A nanobody against a cupin domain-containing protein

The starting design was a 126-residue nanobody whose three binding loops, CDR1 to CDR3, sat against a patch of strands and loops on the target, a cupin domain-containing protein. All structures and binding changes described here were predicted by computation, not observed in an experiment.

Target sequence: MVDDSSDWPWPQSLDAVTAAPDSHIVLMENEQVRVVEVVILPGEKEPMHTHRWPSVMLVDRAARIRYYDEDENVAFESPEREANETAERSPPETEWMEPEPPHAVENIDTIPYHALRVELKNG

Starting design: EVQLVESGGGLVQPGGSLRLSCAASGFTFSSSSYIHWVRRAPGKGEELVARIYLFNGKTYYADSVKGRFTISADISKNTAYLQMNSLRVEDTAVYYCARGFPGHQNSVRLSDFGHWGQGTLVTVSS

Structure prediction before any mutation:
Amino acid sequence: MVDDSSDWPWPQSLDAVTAAPDSHIVLMENEQVRVVEVVILPGEKEPMHTHRWPSVMLVDRAARIRYYDEDENVAFESPEREANETAERSPPETEWMEPEPPHAVENIDTIPYHALRVELKNG
Amino acid sequence: EVQLVESGGGLVQPGGSLRLSCAASGFTFSSSSYIHWVRRAPGKGEELVARIYLFNGKTYYADSVKGRFTISADISKNTAYLQMNSLRVEDTAVYYCARGFPGHQNSVRLSDFGHWGQGTLVTVSS
């Protein structure tokens, strides 16, 4: 790991795979990347955790969520679906993710949230 | 109760400058926040103008405003800013401040944000 990319104020105990192991499962890891499967079941709320590395995140099963910031305030809540709208049919979405301070996600939907997160240890 | 309040809009001639402010109340901008400026021109949809990630200060600007607009934030004052220079008639719009979050930092529709303000009108005309 390159030292000048490690201005990280939170302890390893708040790393996503340590602090929220039920929703963050390591699929593979080497010196360059860590690939994490993100699964949040309906009604589940993650413990507070961090993501220290930037990442490419592919969300292949979106769900309605509530996002809690480091102060436990709700920063975002997905709107209700229209009455005849279904929870499926979005194509997978890929996003660049900057490192994240402590946060937690709650799945407020009836379907699981699923994503893959390719964490880039050298940026 | 959570509020974002924009201010600083007004009537300005082409080539002029304005500084918009976005003050948060009922919550503190956290380091995990993105702050977005979104504008809605008459008869047009929403356009993401600028965005800043408070954790690391990284910014994004729409191509139409690059080099003319600067987004910034002062976390100690719970306020974000949009400095708009070299204004053009095409910049006429209602400007909204919105709080974004990681994973949705490219959102454009105000309804896709957790919190957004009532907007401030900027009119650029001679």
């Amino acid at each position: 790991m390159v030292d000048d990319s490690s201005d990280w104020p939170w302890p390893q105990s708040l790393d996503a795979v340590t602090a929220a192991p039920d929703s963050h499962i390591v699929l593979m890891e080497n010196e360059q990347v860590r690939v994490v499967e993100v699964v949040i079941l309906p009604g589940e709320k993650e413990p507070m955790h961090t993501h220290r590395w930037p990442s490419v995140m592919l969300v292949d099963r979106a769900a309605r969520i509530r996002y809690y910031d480091e102060d436990e305030n709700v920063a975002f809540e997905s709107p209700e679906r229209e009455a005849n709208e279904t929870a499926e049919r979005s194509p997978p979405e890929t996003e660049w993710m900057e490192p994240e301070p402590p946060h937690a996600v709650e799945n407020i939907d009836t379907i699981p949230y699923h994503a893959l997160r390719v964490e880039l240890k050298n940026g | 109760e959570v509020q974002l309040v924009e201010s600083g809009g007004g009537l300005v001639q082409p080539g002029g400058s304005l500084r918009l402010s976005c003050a948060a109340s009922g919550f503190t901008f956290s380091s995990s926040s993105y702050i977005h400026w979104v504008r809605r021109a008459p008869g047009k949809g929403e356009e993401l103008v600028a965005r800043i990630y408070l954790f690391n200060g990284k910014t994004y600007y729409a191509d139409s405003v690059k080099g003319r607009f600067t987004i910034s934030a002062d976390i100690s004052k719970n306020t974000a800013y949009l400095q708009m220079n070299s204004l053009r008639v095409e910049d006429t719009a209602v400007y909204y401040c919105a709080r974004g979050f990681p994973g949705h930092q490219n959102s454009v529709r105000l309804s896709d944000f957790g919190h957004w303000g009532q907007g401030t009108l900027v009119t650029v005309s001679s």

Numbering runs sequentially along each chain and follows no antibody scheme. The site was rich in acidic side chains. The binder's CDR1 serines lay against target Asp69, Glu70 and Pro101. In CDR2, Tyr53, Asn56 and Lys58 gathered around target Glu98, while Phe55 reached target Trp8, Trp10 and Pro101. CDR3 covered the strands, setting Phe101 against target Tyr67 and Phe76 and pairing Arg99 with target Asp69. Each variant was made from the reference, meaning the best design so far, and compared with it.

The first variant, D112L, replaced a CDR3 aspartate that only grazed target Phe76. Predicted affinity went down. Leucine made no more of that contact than aspartate had, so the added hydrophobic surface apparently found nothing to bury against, although the contacts did not explain the loss itself.

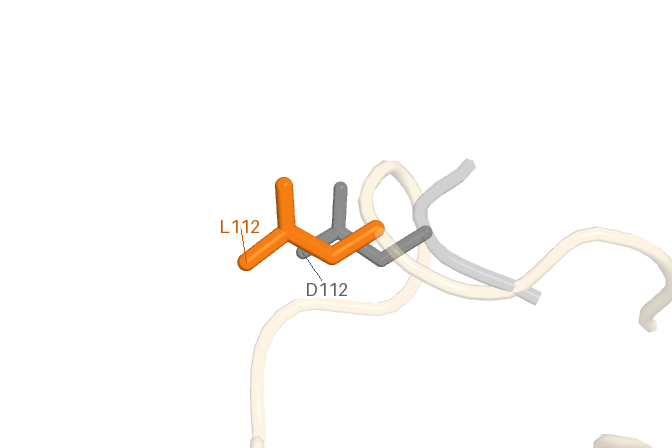
D112L, with the old side chain in gray and the new in orange; target residues, blue in close-ups, are too distant to appear here. Throughout, dashed lines are the polar contacts of just the one model drawn; some don't hold up in repeat predictions, and the text doesn't count them.

P102G removed a CDR3 proline that rested against target Tyr67 and Glu100. The thing to know about this edit is that it weakened the predicted interaction. Glycine only brushed those residues and target Met97, and the binder's Ser30 and Asn106 lost their contacts with target Glu70 and Glu95, respectively. The proline ring probably supplied both packing surface and loop stiffness.

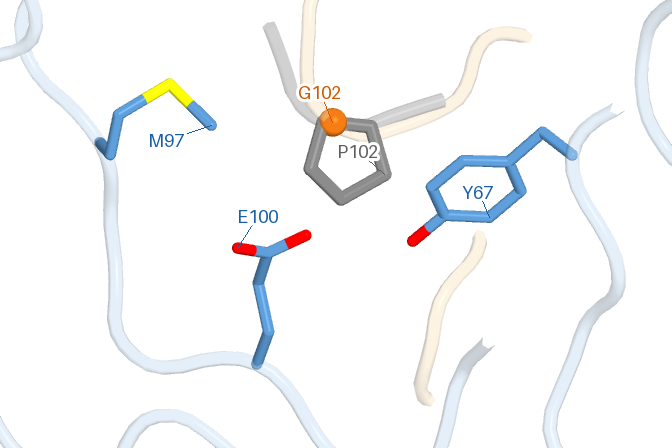
P102G beside target Tyr67, Met97 and Glu100.

F27V shrank a CDR1 phenylalanine that had no lasting contact with the target. When it came to predicted binding, things stayed about where they were. Valine did lean against target Asn73, but the new contact brought no evident benefit, and the edit was not kept.

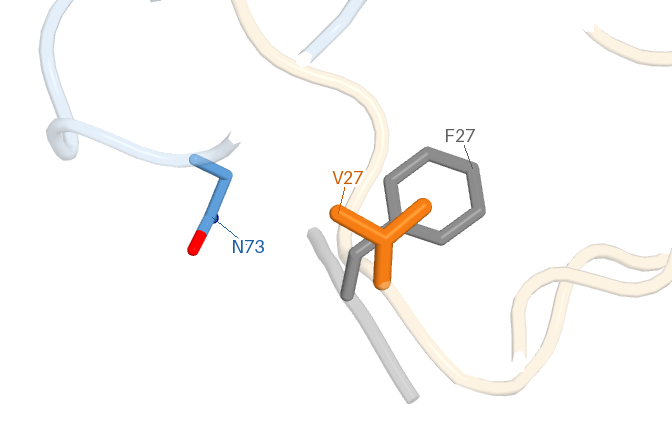
F27V beside target Asn73.

Y53K changed the CDR2 tyrosine that lay against target Glu98 and hydrogen-bonded to the backbone of target Pro99. Swapped into the reference, it severely impaired predicted binding. The nanobody could no longer be placed reliably on the target. A positive charge looks attractive beside a glutamate, but flexible lysine presumably could not stand in for a flat ring with a well-positioned hydroxyl.

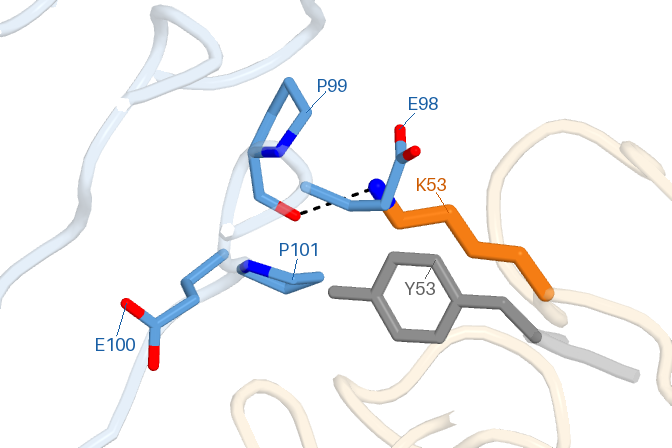
Y53K with target Glu98, Pro99, Glu100 and Pro101.

N106G removed the CDR3 side chain that hydrogen-bonded to target Glu95. The modelled interaction lost a great deal of strength against the reference. Glycine held no stable contact, the nanobody shifted, and binder Ser30 came away from target Glu70. The missing bond and a looser backbone may both have contributed.

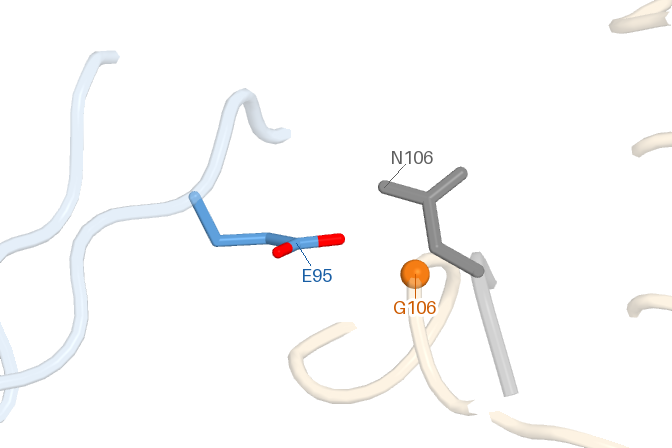
N106G beside target Glu95.

Y53R returned to the tyrosine that met target Glu98 and the Pro99 backbone. Judged against the reference, it conferred greatly diminished predicted binding. As with lysine, no dependable bound arrangement emerged. The two results suggested that this position relied on tyrosine's shape and hydrogen bonding, which charge complementarity could not replace.

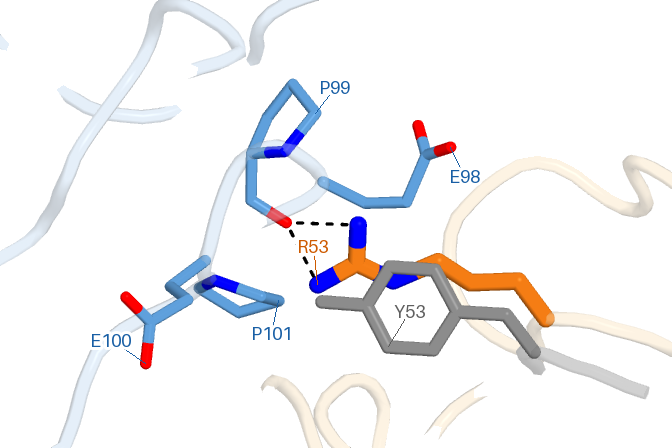
Y53R with target Glu98, Pro99, Glu100 and Pro101.

Y53M/F101W replaced the same tyrosine and enlarged the CDR3 ring that touched target Tyr67 and Phe76. Predicted affinity for the pair was down. Methionine stayed against target Glu98 but lacked the backbone bond, while tryptophan kept both aromatic partners and added target Ile65. Binder Tyr34 and Phe55 picked up target Pro99, binder Asn56 lost its bond to target Glu98, and the CDR1 serine contacts rearranged. Losing tyrosine was a plausible cause, but the two edits could not be judged separately.

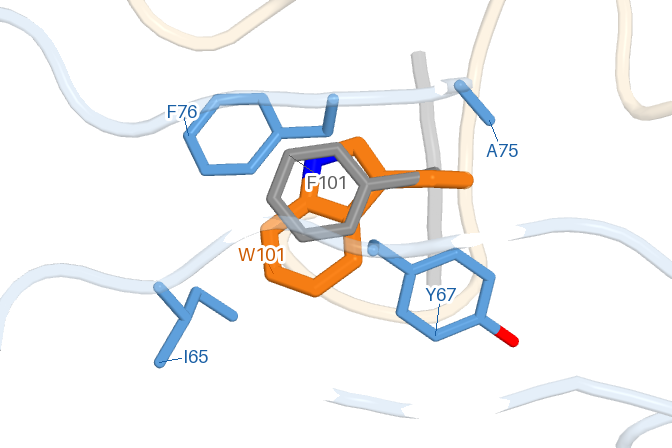
F101W with target Ile65, Tyr67, Ala75 and Phe76.

R99L/H115D altered two CDR3 residues. Arg99 formed a salt bridge with target Asp69 and lay against target Ala75, and His115 skimmed target Val74 and Ala75. The main point is that the pair weakened the computed interaction. Leucine scarcely reached target Ala75, aspartate made no persistent contact, and CDR1 loosened its hold. Breaking a salt bridge while adding negative charge near an acidic surface probably hurt, though neither edit was tested alone.

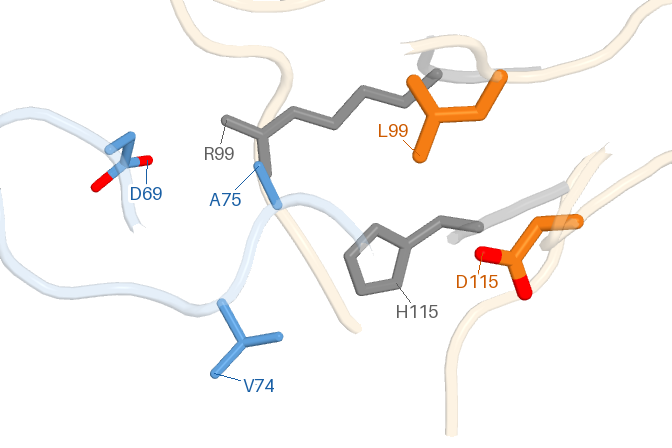
R99L/H115D with target Asp69, Val74 and Ala75.

P102N put a polar side chain in place of the proline next to target Tyr67 and Glu100. As for predicted binding, it got worse. Asparagine met target Met97 and Glu100 and hydrogen-bonded to the backbone of target Glu98, but gave up target Tyr67. Both replacements for proline had thus eroded that aromatic contact and freed the backbone, which a new hydrogen bond apparently could not offset. The starting design remained the reference.

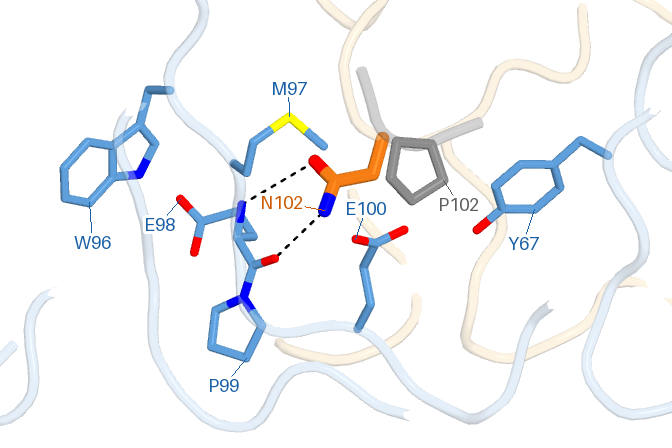
P102N with target Tyr67 and the stretch from Trp96 to Glu100.

N56G/G114L removed the CDR2 asparagine bonded to target Glu98 and gave a side chain to a CDR3 glycine that lightly touched target Ala75 and Phe76. Introduced into the reference, the pair boosted predicted binding, and both edits were carried forward. Gly56 had no regular partner, whereas Leu114 settled against target Val74 and Ala75. CDR1 traded serine contacts at target Asp69 and Glu70 for contacts from its Gly26 and Thr28 to target Glu70, Asp71 and Asn73. Leucine covering a hydrophobic strand was an appealing explanation, but glycine's effect on CDR2 could also have mattered.

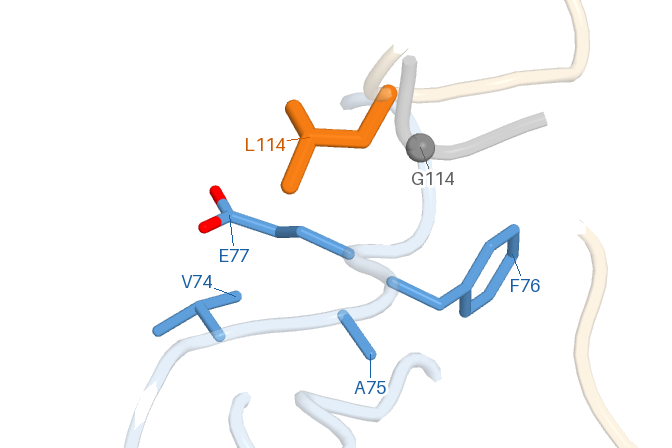
G114L with target Val74, Ala75, Phe76 and Glu77.

Q105P replaced a CDR3 glutamine that, in the new reference, lay against target Glu95 and hydrogen-bonded both to it and to the backbone of target Trp96. The variant's predicted interaction gained strength, making it the reference. Proline kept the contact with target Glu95 without either bond, and CDR1 reverted to touching the target through its serines. Proline restricts the backbone, so it may have held the loop in a suitable shape, a benefit that can outweigh hydrogen bonds.

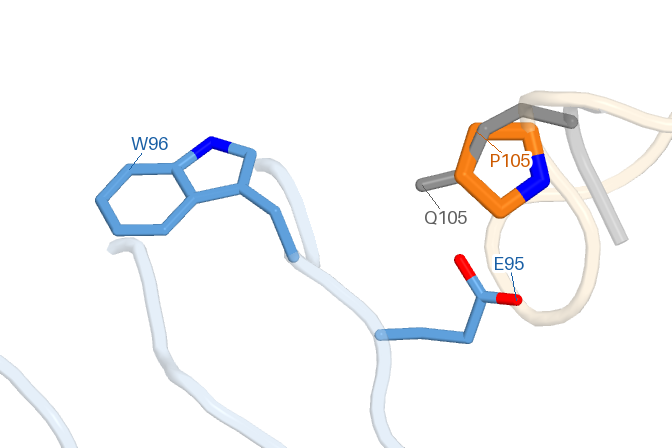
Q105P beside target Glu95 and Trp96.

F113Y added a hydroxyl to a CDR3 phenylalanine with no sustained target contact. Compared with the reference, it gave diminished predicted binding and was dropped. Tyrosine did not engage the target either, yet binder Pro105 left target Glu95 and CDR1 switched back to its Gly26 and Thr28 contacts. The effect was probably indirect, perhaps through the packing that supported CDR3.

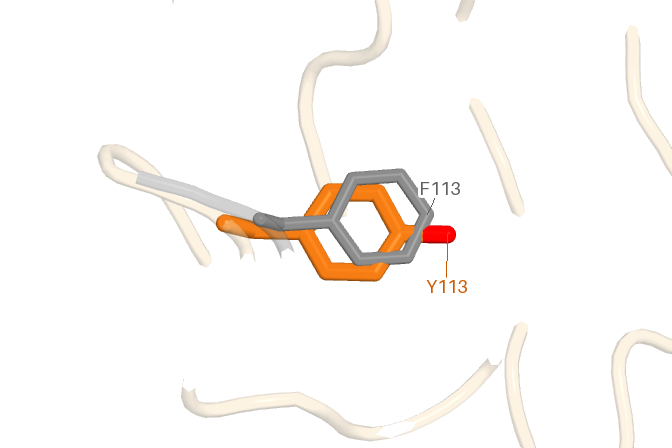
F113Y, with no target residue near enough to be drawn.

S33D placed a negative charge at a CDR1 serine that had no consistent partner on the target. Predicted affinity went up, and this variant became the reference. Asp33 sat near target Asp69, a like-charge pairing that would normally be unfavorable. Meanwhile, binder Arg99 gained a hydrogen bond to the backbone of target Val74, and binder Ser30 lost target Glu70. The aspartate may have helped to position the arginine, but its own target contact did not explain the gain.

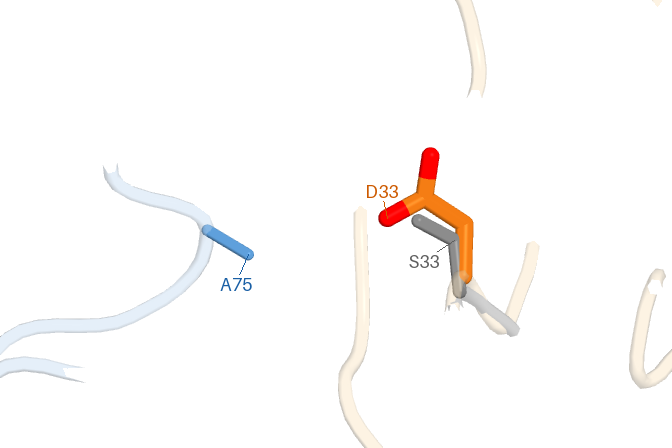
S33D with target Ala75.

H104V exchanged a CDR3 histidine resting on target Phe76 for a short, branched side chain. What matters here is that it sharply weakened the modelled interaction. Valine kept no hold on the target, CDR1 contacts shuffled, and binder Phe55 lost target Pro9. Histidine's flat ring likely offered a reach and fit against the phenylalanine that valine could not match despite being hydrophobic.

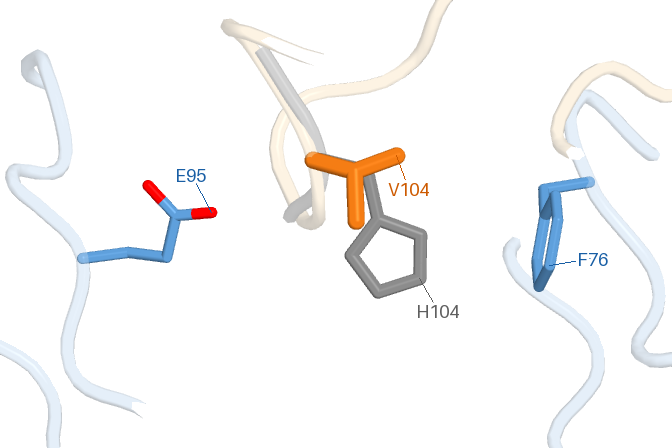
H104V with target Phe76 and Glu95.

Y34A/L114K trimmed a CDR1 tyrosine that just grazed target Glu98 and replaced the leucine that by now lay along target Val74, Phe76 and Glu77. For this pair, predicted binding got much worse, and no trustworthy placement remained from which to read contacts. Lysine may have suited the largely hydrophobic patch poorly, or the tyrosine may have supported neighboring loops. The variant could not distinguish these possibilities, and neither edit was kept.

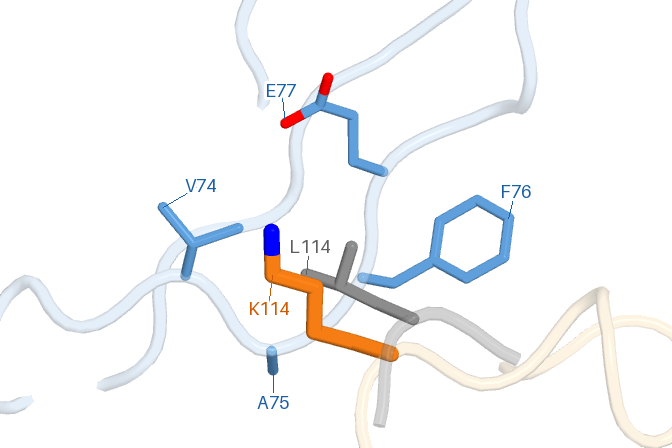
L114K with target Val74, Ala75, Phe76 and Glu77.

The best design overall was S33D/N56G/Q105P/G114L. It had a confidently modelled interface and was predicted to bind far better than the starting design.

Final design: EVQLVESGGGLVQPGGSLRLSCAASGFTFSSSDYIHWVRRAPGKGEELVARIYLFGGKTYYADSVKGRFTISADISKNTAYLQMNSLRVEDTAVYYCARGFPGHPNSVRLSDFLHWGQGTLVTVSS

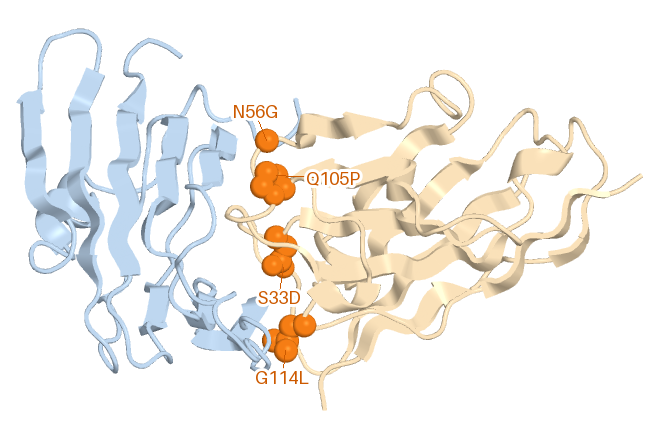
The final complex, with the target pale blue, the binder pale orange and the side chains that differ from the start as orange spheres.

On this target, the predictions favored rings and hydrophobic side chains over the exposed strands: binder Phe101 and Pro102 at target Tyr67, and binder Phe101, His104 and Leu114 around target Phe76, with the caveat that leucine's benefit was seen only together with Gly56. They also favored proline at binder position 105 and, in the starting design, asparagine over glycine at 106. In CDR2 they preferred Tyr53, with its bond to the target Pro99 backbone. Binder Phe55 at the target's tryptophans and binder Lys58 at target Glu98 persisted but were never tested.

Charge was a matter of position. The predictions favored designs that kept binder Arg99 paired with target Asp69, yet also favored aspartate at binder position 33. They argued against replacing binder Tyr53 with a positive residue merely because the site is acidic, putting glycine at CDR3 contact positions, trading binder His104 for valine, or assuming that a residue off the interface, such as binder Phe113, is free to change.